The target is an HTH merR-type domain-containing protein from Xanthomonadaceae.

Target sequence: MKIGQLARAVGCNAQSIRHYESLGLLPPSQRTPTGHRRYGEEDLARLLRVRRARRQGLSLTEIRALLWTEAAPAGDDGQG

Starting nanobody, numbered sequentially along the chain: QVQLQESGGGSVQPGGSLTLSCAASGYISDDAIMGWFRQAPGKENEGVAAIAVKTGFTTYADSVKGRFTISRDNAKDTVYLRMNSLKPEDTAIYYCASQQYDPSLGGPTKYWGQGTQVTVSS

Here is the predicted structure of the unmutated complex.
């Protein structure tokens, strides 16, 4: 799905999604040849978890820590 | 630039305990996350535990909750992973890691240690 569809599904705006991306709160995902980011169900599930954590009073830094233990891929190499 | 050095790995019987240390050199910013990943042979890399430097907030993988404790010495740039009730499935190379936002680089920058072996077997 495109960023606008994801924003509607989460209940936020596209600027918030781009902000979360810049903080590393979304996993790496594929981009189209024109540079548009593609989003899937795993991105939606991640953002709903982020939203829930924010409503519970967690800071974005604390949510970054939560992503650590959700089995993030190894290294910046991106290859396993 | 940040360098991370793990220590405290080794061999232990099932049910035993070990404490891993991660000494950081260089600047650790207030927004940093420090913690541990592990990789067993033939398995995916797994995030084990993390601590937010500023607030002390901690998080754990479900597989280690209640057995492992992450902590940080505020007077030192050192993070600890206390591992109790160790099981054979905890056998892995454990990597210290840190992540901090660098505005000049436009996002989170990750640093990794070289790894320390933990082996749990009789």
């Amino acid at each position: 799905m495109k960023i606008g569809q994801l924003a509607r599904a989460v209940g936020c705006n596209a600027q918030s999604i781009r902000h979360y991306e810049s903080l590393g709160l979304l996993p790496p995902s594929q981009r189209t040849p024109t540079g548009h980011r593609r989003y899937g169900e795993e991105d939606l599930a991640r953002l709903l978890r982020v939203r829930r954590a924010r409503r519970q009073g967690l800071s974005l830094t604390e949510i970054r820590a939560l992503l650590w233990t959700e089995a993030a891929p190894a290294g910046d190499d991106g290859q396993g | 630039q940040v360098q991370l050095q793990e220590s405290g790995g080794g061999s232990v019987q099932p049910g035993g305990s070990l404490t891993l240390s991660c000494a950081a050199s260089g600047y650790i910013s207030d927004d940093a996350i420090m913690g541990w990943f592990r990789q067993a042979p033939g398995k995916e890399n797994e995030g084990v535990a993390a601590i937010a430097v500023k607030t002390g907030f901690t998080t754990y993988a479900d597989s280690v909750k209640g057995r492992f404790t992450i902590s940080r010495d505020n007077a030192k740039d050192t993070v600890y992973l206390r591992m109790n009730s160790l099981k054979p499935e905890d056998t892995a190379i454990y990597y210290c890691a840190s992540q901090q936002y660098d505005p000049s680089l436009g996002g989170p920058t990750k640093y990794w240690g070289q790894g320390t072996q933990v082996t749990v077997s009789s």

All structures and binding outcomes here are computed predictions, not experimental measurements.

Q: The binder's G35 (CDR1) grazes target W68, and its A52 (CDR2) grazes target T61. I'm worried G35->R with A52->D might wreck binding. Should I be?

A: Yes, binding is predicted to worsen. The model cannot place this mutant confidently. Both substitutions add bulk and charge, and either could be responsible.

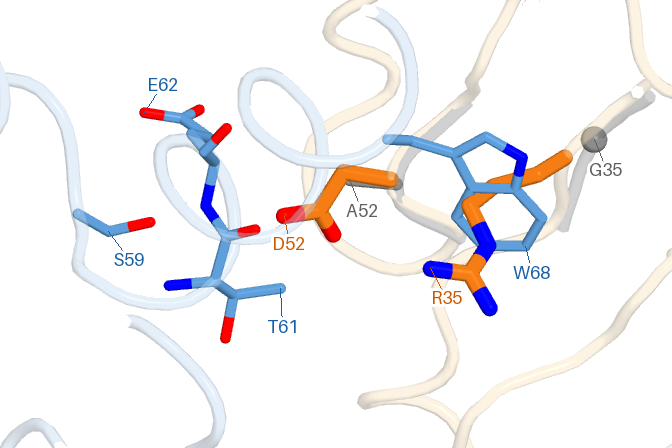
G35->R and A52->D overlaid on the earlier pose near target T61, E62 and W68, with old side chains gray, new ones orange and target residues blue. These views use one predicted model apiece and draw its polar contacts as dashes; the discussion ignores those that don't recur across predictions.

Q: In CDR2, T55 brushes target E62, while F57 rests against target L58, E62, A65 and L66. Suppose T55->L and F57->Q were present. Would this be a poorer binder?

A: Yes, a poorer one is predicted, with no reliable pose. Glutamine may suit that largely hydrophobic patch less well, though L55 could also contribute.

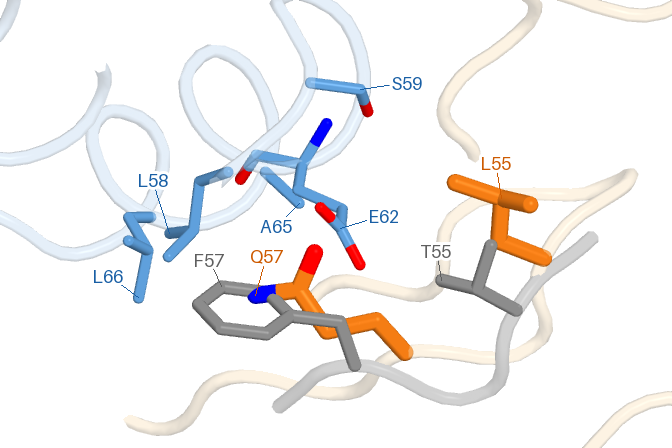
T55->L and F57->Q near target L58, E62, A65 and L66.

Q: T59 (CDR2) touches target A65 and L66 and hydrogen-bonds to target T69. Q99 (CDR3) hydrogen-bonds to target R64. Is T59->F with Q99->H an upgrade or a downgrade?

A: A predicted downgrade, and its placement is uncertain. Either ring might fit poorly, but their effects cannot be separated.

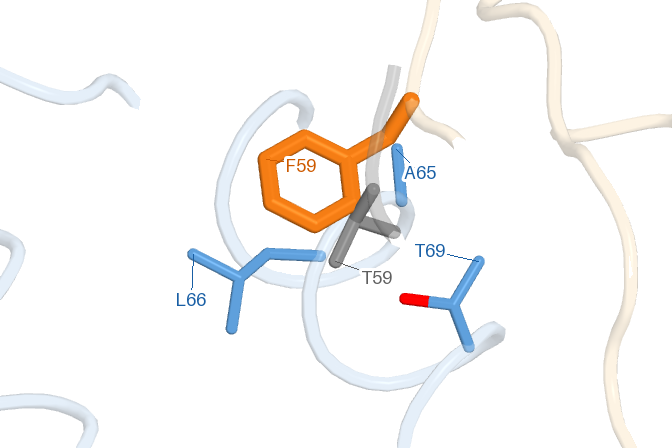
T59->F beside target A65, L66 and T69.

Q: Gain, loss or no change from G35->R alone, at the glycine skimming target W68?

A: A predicted loss, again without a dependable pose. Arginine is harmful even without D52, perhaps because there is little room beside the target's tryptophan.

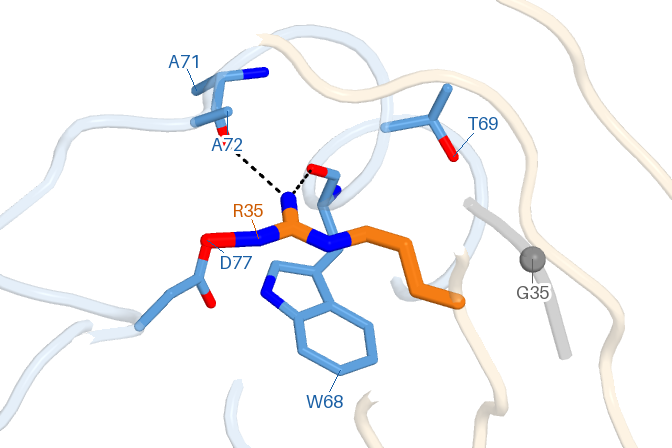
G35->R near target W68 and T69.

Q: I33 (CDR1) lies against target T61, R64, A65 and W68, and T55 just reaches target E62. Should I worry about I33->N with T55->S?

A: No, the pair should enhance predicted binding, and this mutant becomes the current lead. N33 stays against target R64, A65 and W68, adding hydrogen bonds to R64 and the backbone of T61 and A65. S55 hydrogen-bonds to target E62. Elsewhere, A52 settles against target E62, and Q99 gains packing and a hydrogen bond with target W68. Better polar pairing probably helps, though neither substitution can claim sole credit.

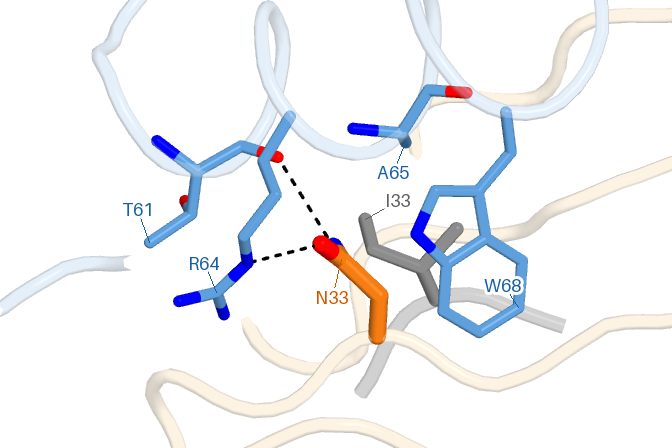
I33->N among target T61, R64, A65 and W68.

Q: A52 now contacts target E62, and P108 (CDR3) sits on target S22, L23 and G24. Would A52->H with P108->A make a poorer binder?

A: No, a better one is predicted, and it becomes the current lead. H52 lies against target T61 and E62 and hydrogen-bonds to T61. A108 stays on target L23 and forms a backbone-to-backbone hydrogen bond with target S22. Removing proline frees a backbone NH, which may allow that bond. Either substitution could supply the gain.

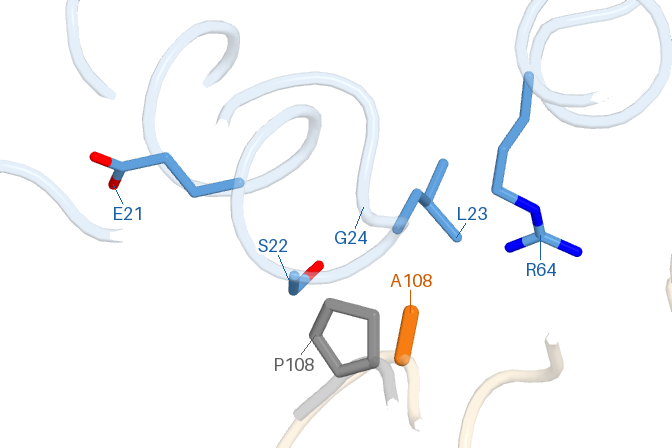
P108->A beside target S22, L23 and G24.

Q: N33 hydrogen-bonds to target R64 and the T61 backbone, and neighboring M34 has only glancing contact with target W68. Is N33->L with M34->A an upgrade or a downgrade?

A: A downgrade, by prediction. L33 retains packing against target R64, A65 and W68, but its side chain cannot hydrogen-bond. A34 remains marginal. H52 also loses its bond to target T61. The binder gains a salt bridge from D31 to target R64 and backbone bonds from W36 and A49 to target W68, but these apparently do not compensate.

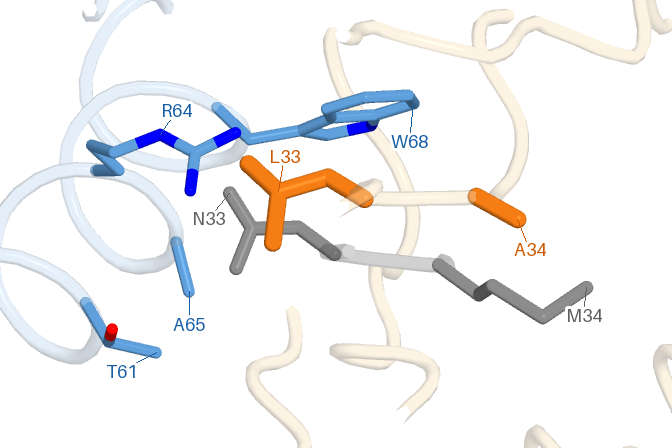
N33->L and M34->A near target T61, R64, A65 and W68.

Q: A50 (CDR2) nestles against target A65 and W68, and F57 covers target L58, E62, A65 and L66. Gain, loss or no change from A50->I with F57->L?

A: A large predicted loss, with no trustworthy pose. Isoleucine may crowd the target helix, or leucine may cover less than the aromatic ring did.

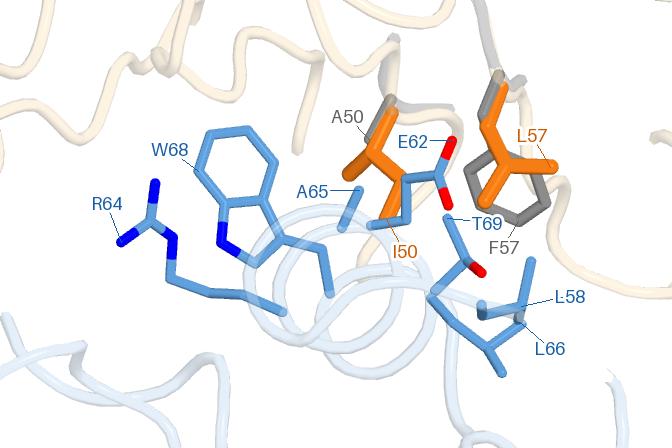
A50->I and F57->L overlaid on the earlier pose near target L58, A65, L66 and W68.

Q: N33 and H52 both hydrogen-bond to target T61, and N33 also to target R64. Might N33->V with H52->V wreck binding?

A: Yes, predicted binding worsens sharply, and the model cannot settle on a pose. Valine's side chain can make none of those bonds, which is a plausible cause.

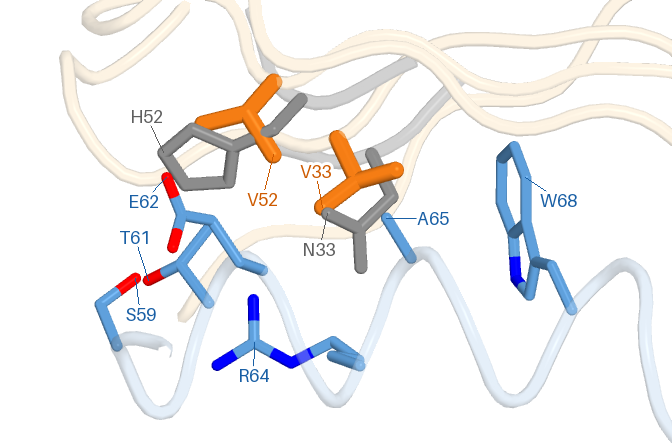
N33->V and H52->V near target T61, E62, R64 and W68.

Q: M34 skims target W68, while F57 lies over the patch around target L58 and L66. Suppose M34->F and F57->N were present. Would the binder be poorer?

A: Yes, much poorer in the prediction, with no reliable placement. Asparagine seems ill-suited to that patch, but position 34 usually faces a nanobody's core, so F34 might also disturb the fold.

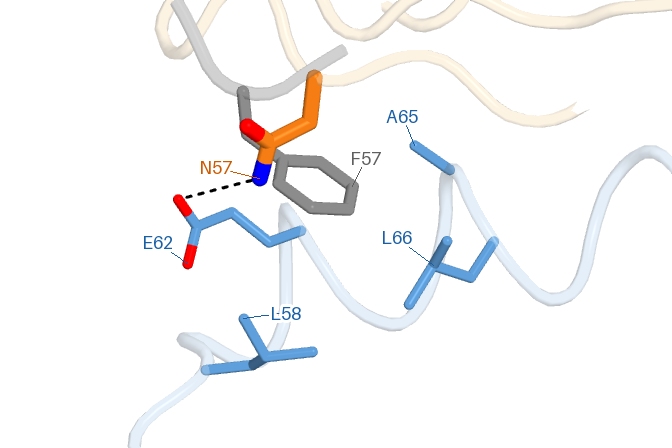
F57->N near target L58, E62, A65 and L66.

Q: Is N33->V alone, replacing the asparagine bonded to target T61 and R64, an upgrade or a downgrade?

A: A large predicted downgrade, without a confident pose. Valine here is damaging even with H52 intact. Together with the isoleucine and leucine designs, this suggests that the site rewards hydrogen bonding over purely hydrophobic contact.

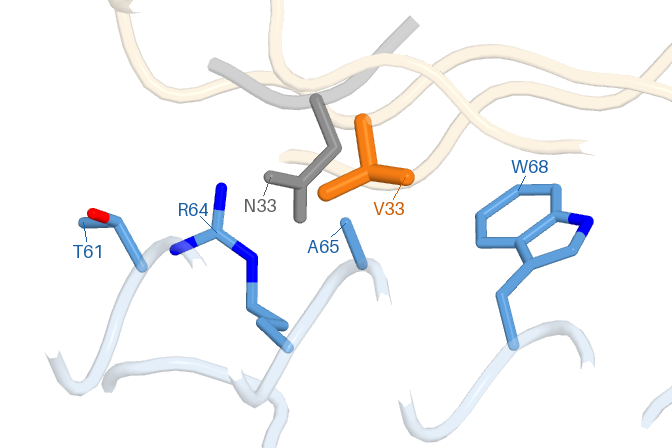
N33->V among target T61, R64, A65 and W68.

Q: D31 (CDR1) touches target T61, and its backbone hydrogen-bonds to target R64. Gain, loss or no change from D31->E?

A: A large predicted loss, and the pose becomes uncertain. The charge is unchanged, so the extra length may matter, but no contacts are available to confirm it.

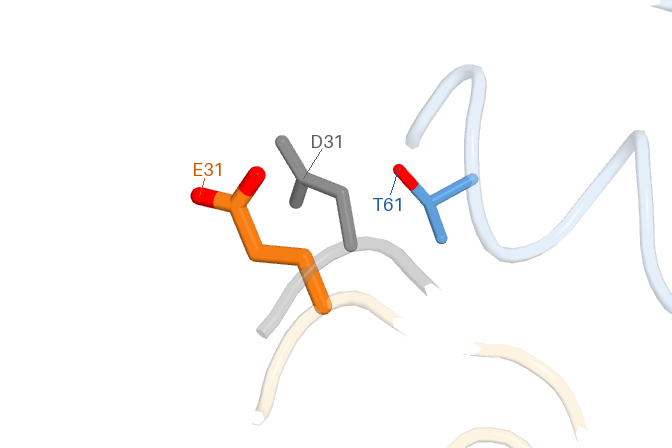
D31->E beside target T61.

Q: With D31 on target T61 and R64, and M34 at the edge of target W68, should I worry about combining D31->E and M34->P?

A: Yes, binding is predicted to worsen, though less than with D31->E alone. E31 keeps the original contacts and adds a hydrogen bond to target T61. P34 hardly reaches target W68, and the binder's Y101 loses its packing on target S22. These contacts do not explain why proline softens the loss.

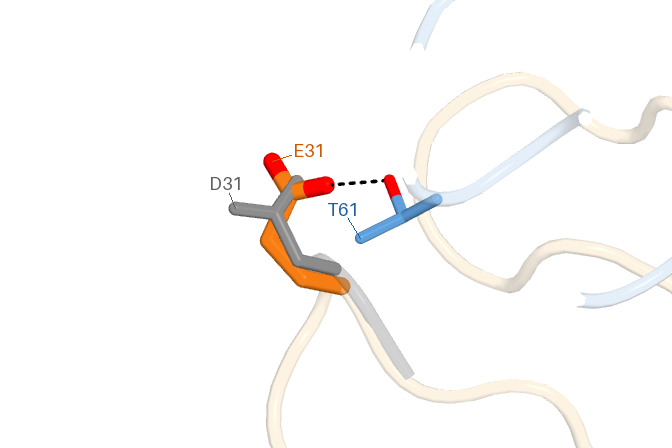
D31->E in the double mutant, beside target T61.

Q: H52 rests on target T61 and E62 and hydrogen-bonds to T61. Would H52->M make a poorer binder?

A: Yes, a far poorer one is predicted, with no dependable pose. Flexible, nonpolar methionine probably cannot reproduce histidine's fit against these polar residues.

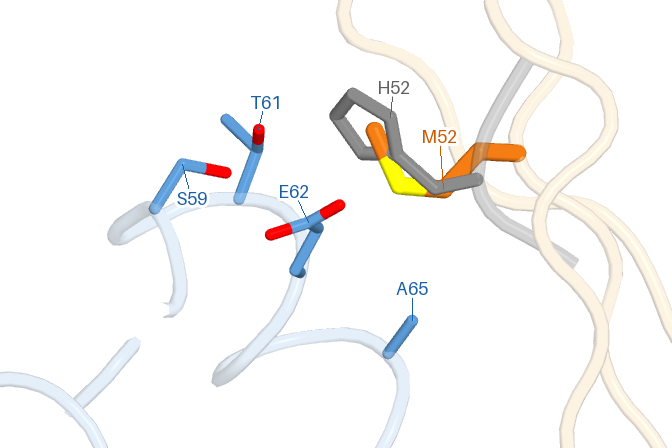
H52->M near target T61 and E62.

Q: Y101 (CDR3) leans on target S22. Is Y101->G an upgrade or a downgrade?

A: A steep predicted downgrade, and the model cannot place it with confidence. Glycine removes the ring's contact surface and may also loosen the loop.

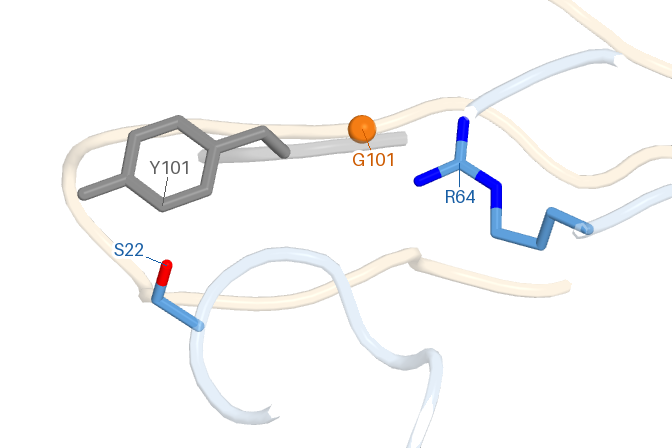
Y101->G near target S22 and R64.

Q: G107 (CDR3) makes only faint contact with target S22. Gain, loss or no change from G107->H?

A: A predicted gain, making this the current lead. H107 packs against target S22, probably filling space that glycine left empty.

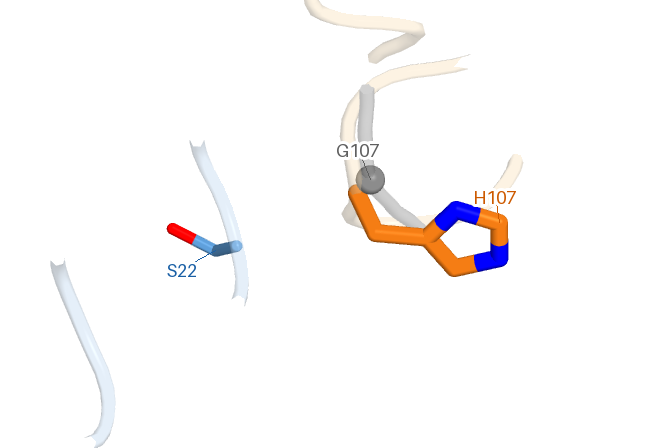
G107->H beside target S22.

Q: T59 touches target A65 and L66 and hydrogen-bonds to target T69. I'm worried T59->P might wreck binding. Should I be?

A: No, it is expected to enhance binding, and it becomes the current lead. P59 trades the hydrogen bond for packing on target T69, while staying against A65 and L66. N33 loses its bond to the target T61 backbone, and F57 leaves target A65. Proline's compact, rigid ring may fit well enough to outweigh those losses.

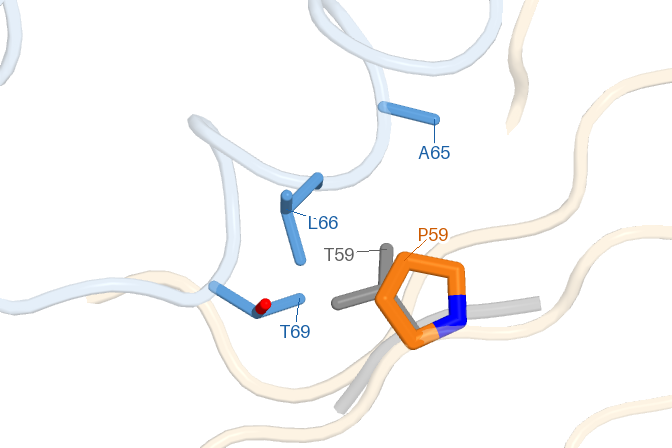
T59->P against target A65, L66 and T69.

The best design overall carries I33->N, A52->H, T55->S, T59->P, G107->H and P108->A. It is predicted to bind far better than the start, with a confidently modelled interface.

Final sequence: QVQLQESGGGSVQPGGSLTLSCAASGYISDDANMGWFRQAPGKENEGVAAIHVKSGFTPYADSVKGRFTISRDNAKDTVYLRMNSLKPEDTAIYYCASQQYDPSLGHATKYWGQGTQVTVSS

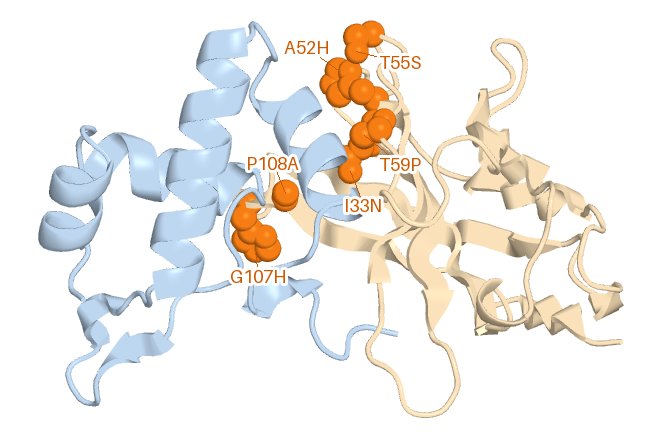
The final complex, with the target pale blue, the binder pale orange and the substituted side chains as orange spheres.

The predictions favor a binder that combines polar and hydrophobic contacts along the target helix from T61 to T69. Target T61, E62 and R64 suit hydrogen-bonding partners, supplied by the binder's N33, H52 and S55 and the backbones of D31 and Q99. Target L58, A65 and L66 suit nonpolar cover from aromatic F57 and compact A50 and P59. Target W68 is surrounded by the binder's N33, F37, A50, A97, Q99 and K110. At target S22 and L23, the favored arrangement has rings at binder positions 101 and 107 and a backbone bond from A108.

The predictions disfavor arginine at binder position 35, glutamate at 31, valine at 33, methionine at 52 and glycine at 101. Every mutant replacing F57 also fares worse, although each carries a second substitution, so keeping that ring is a precaution.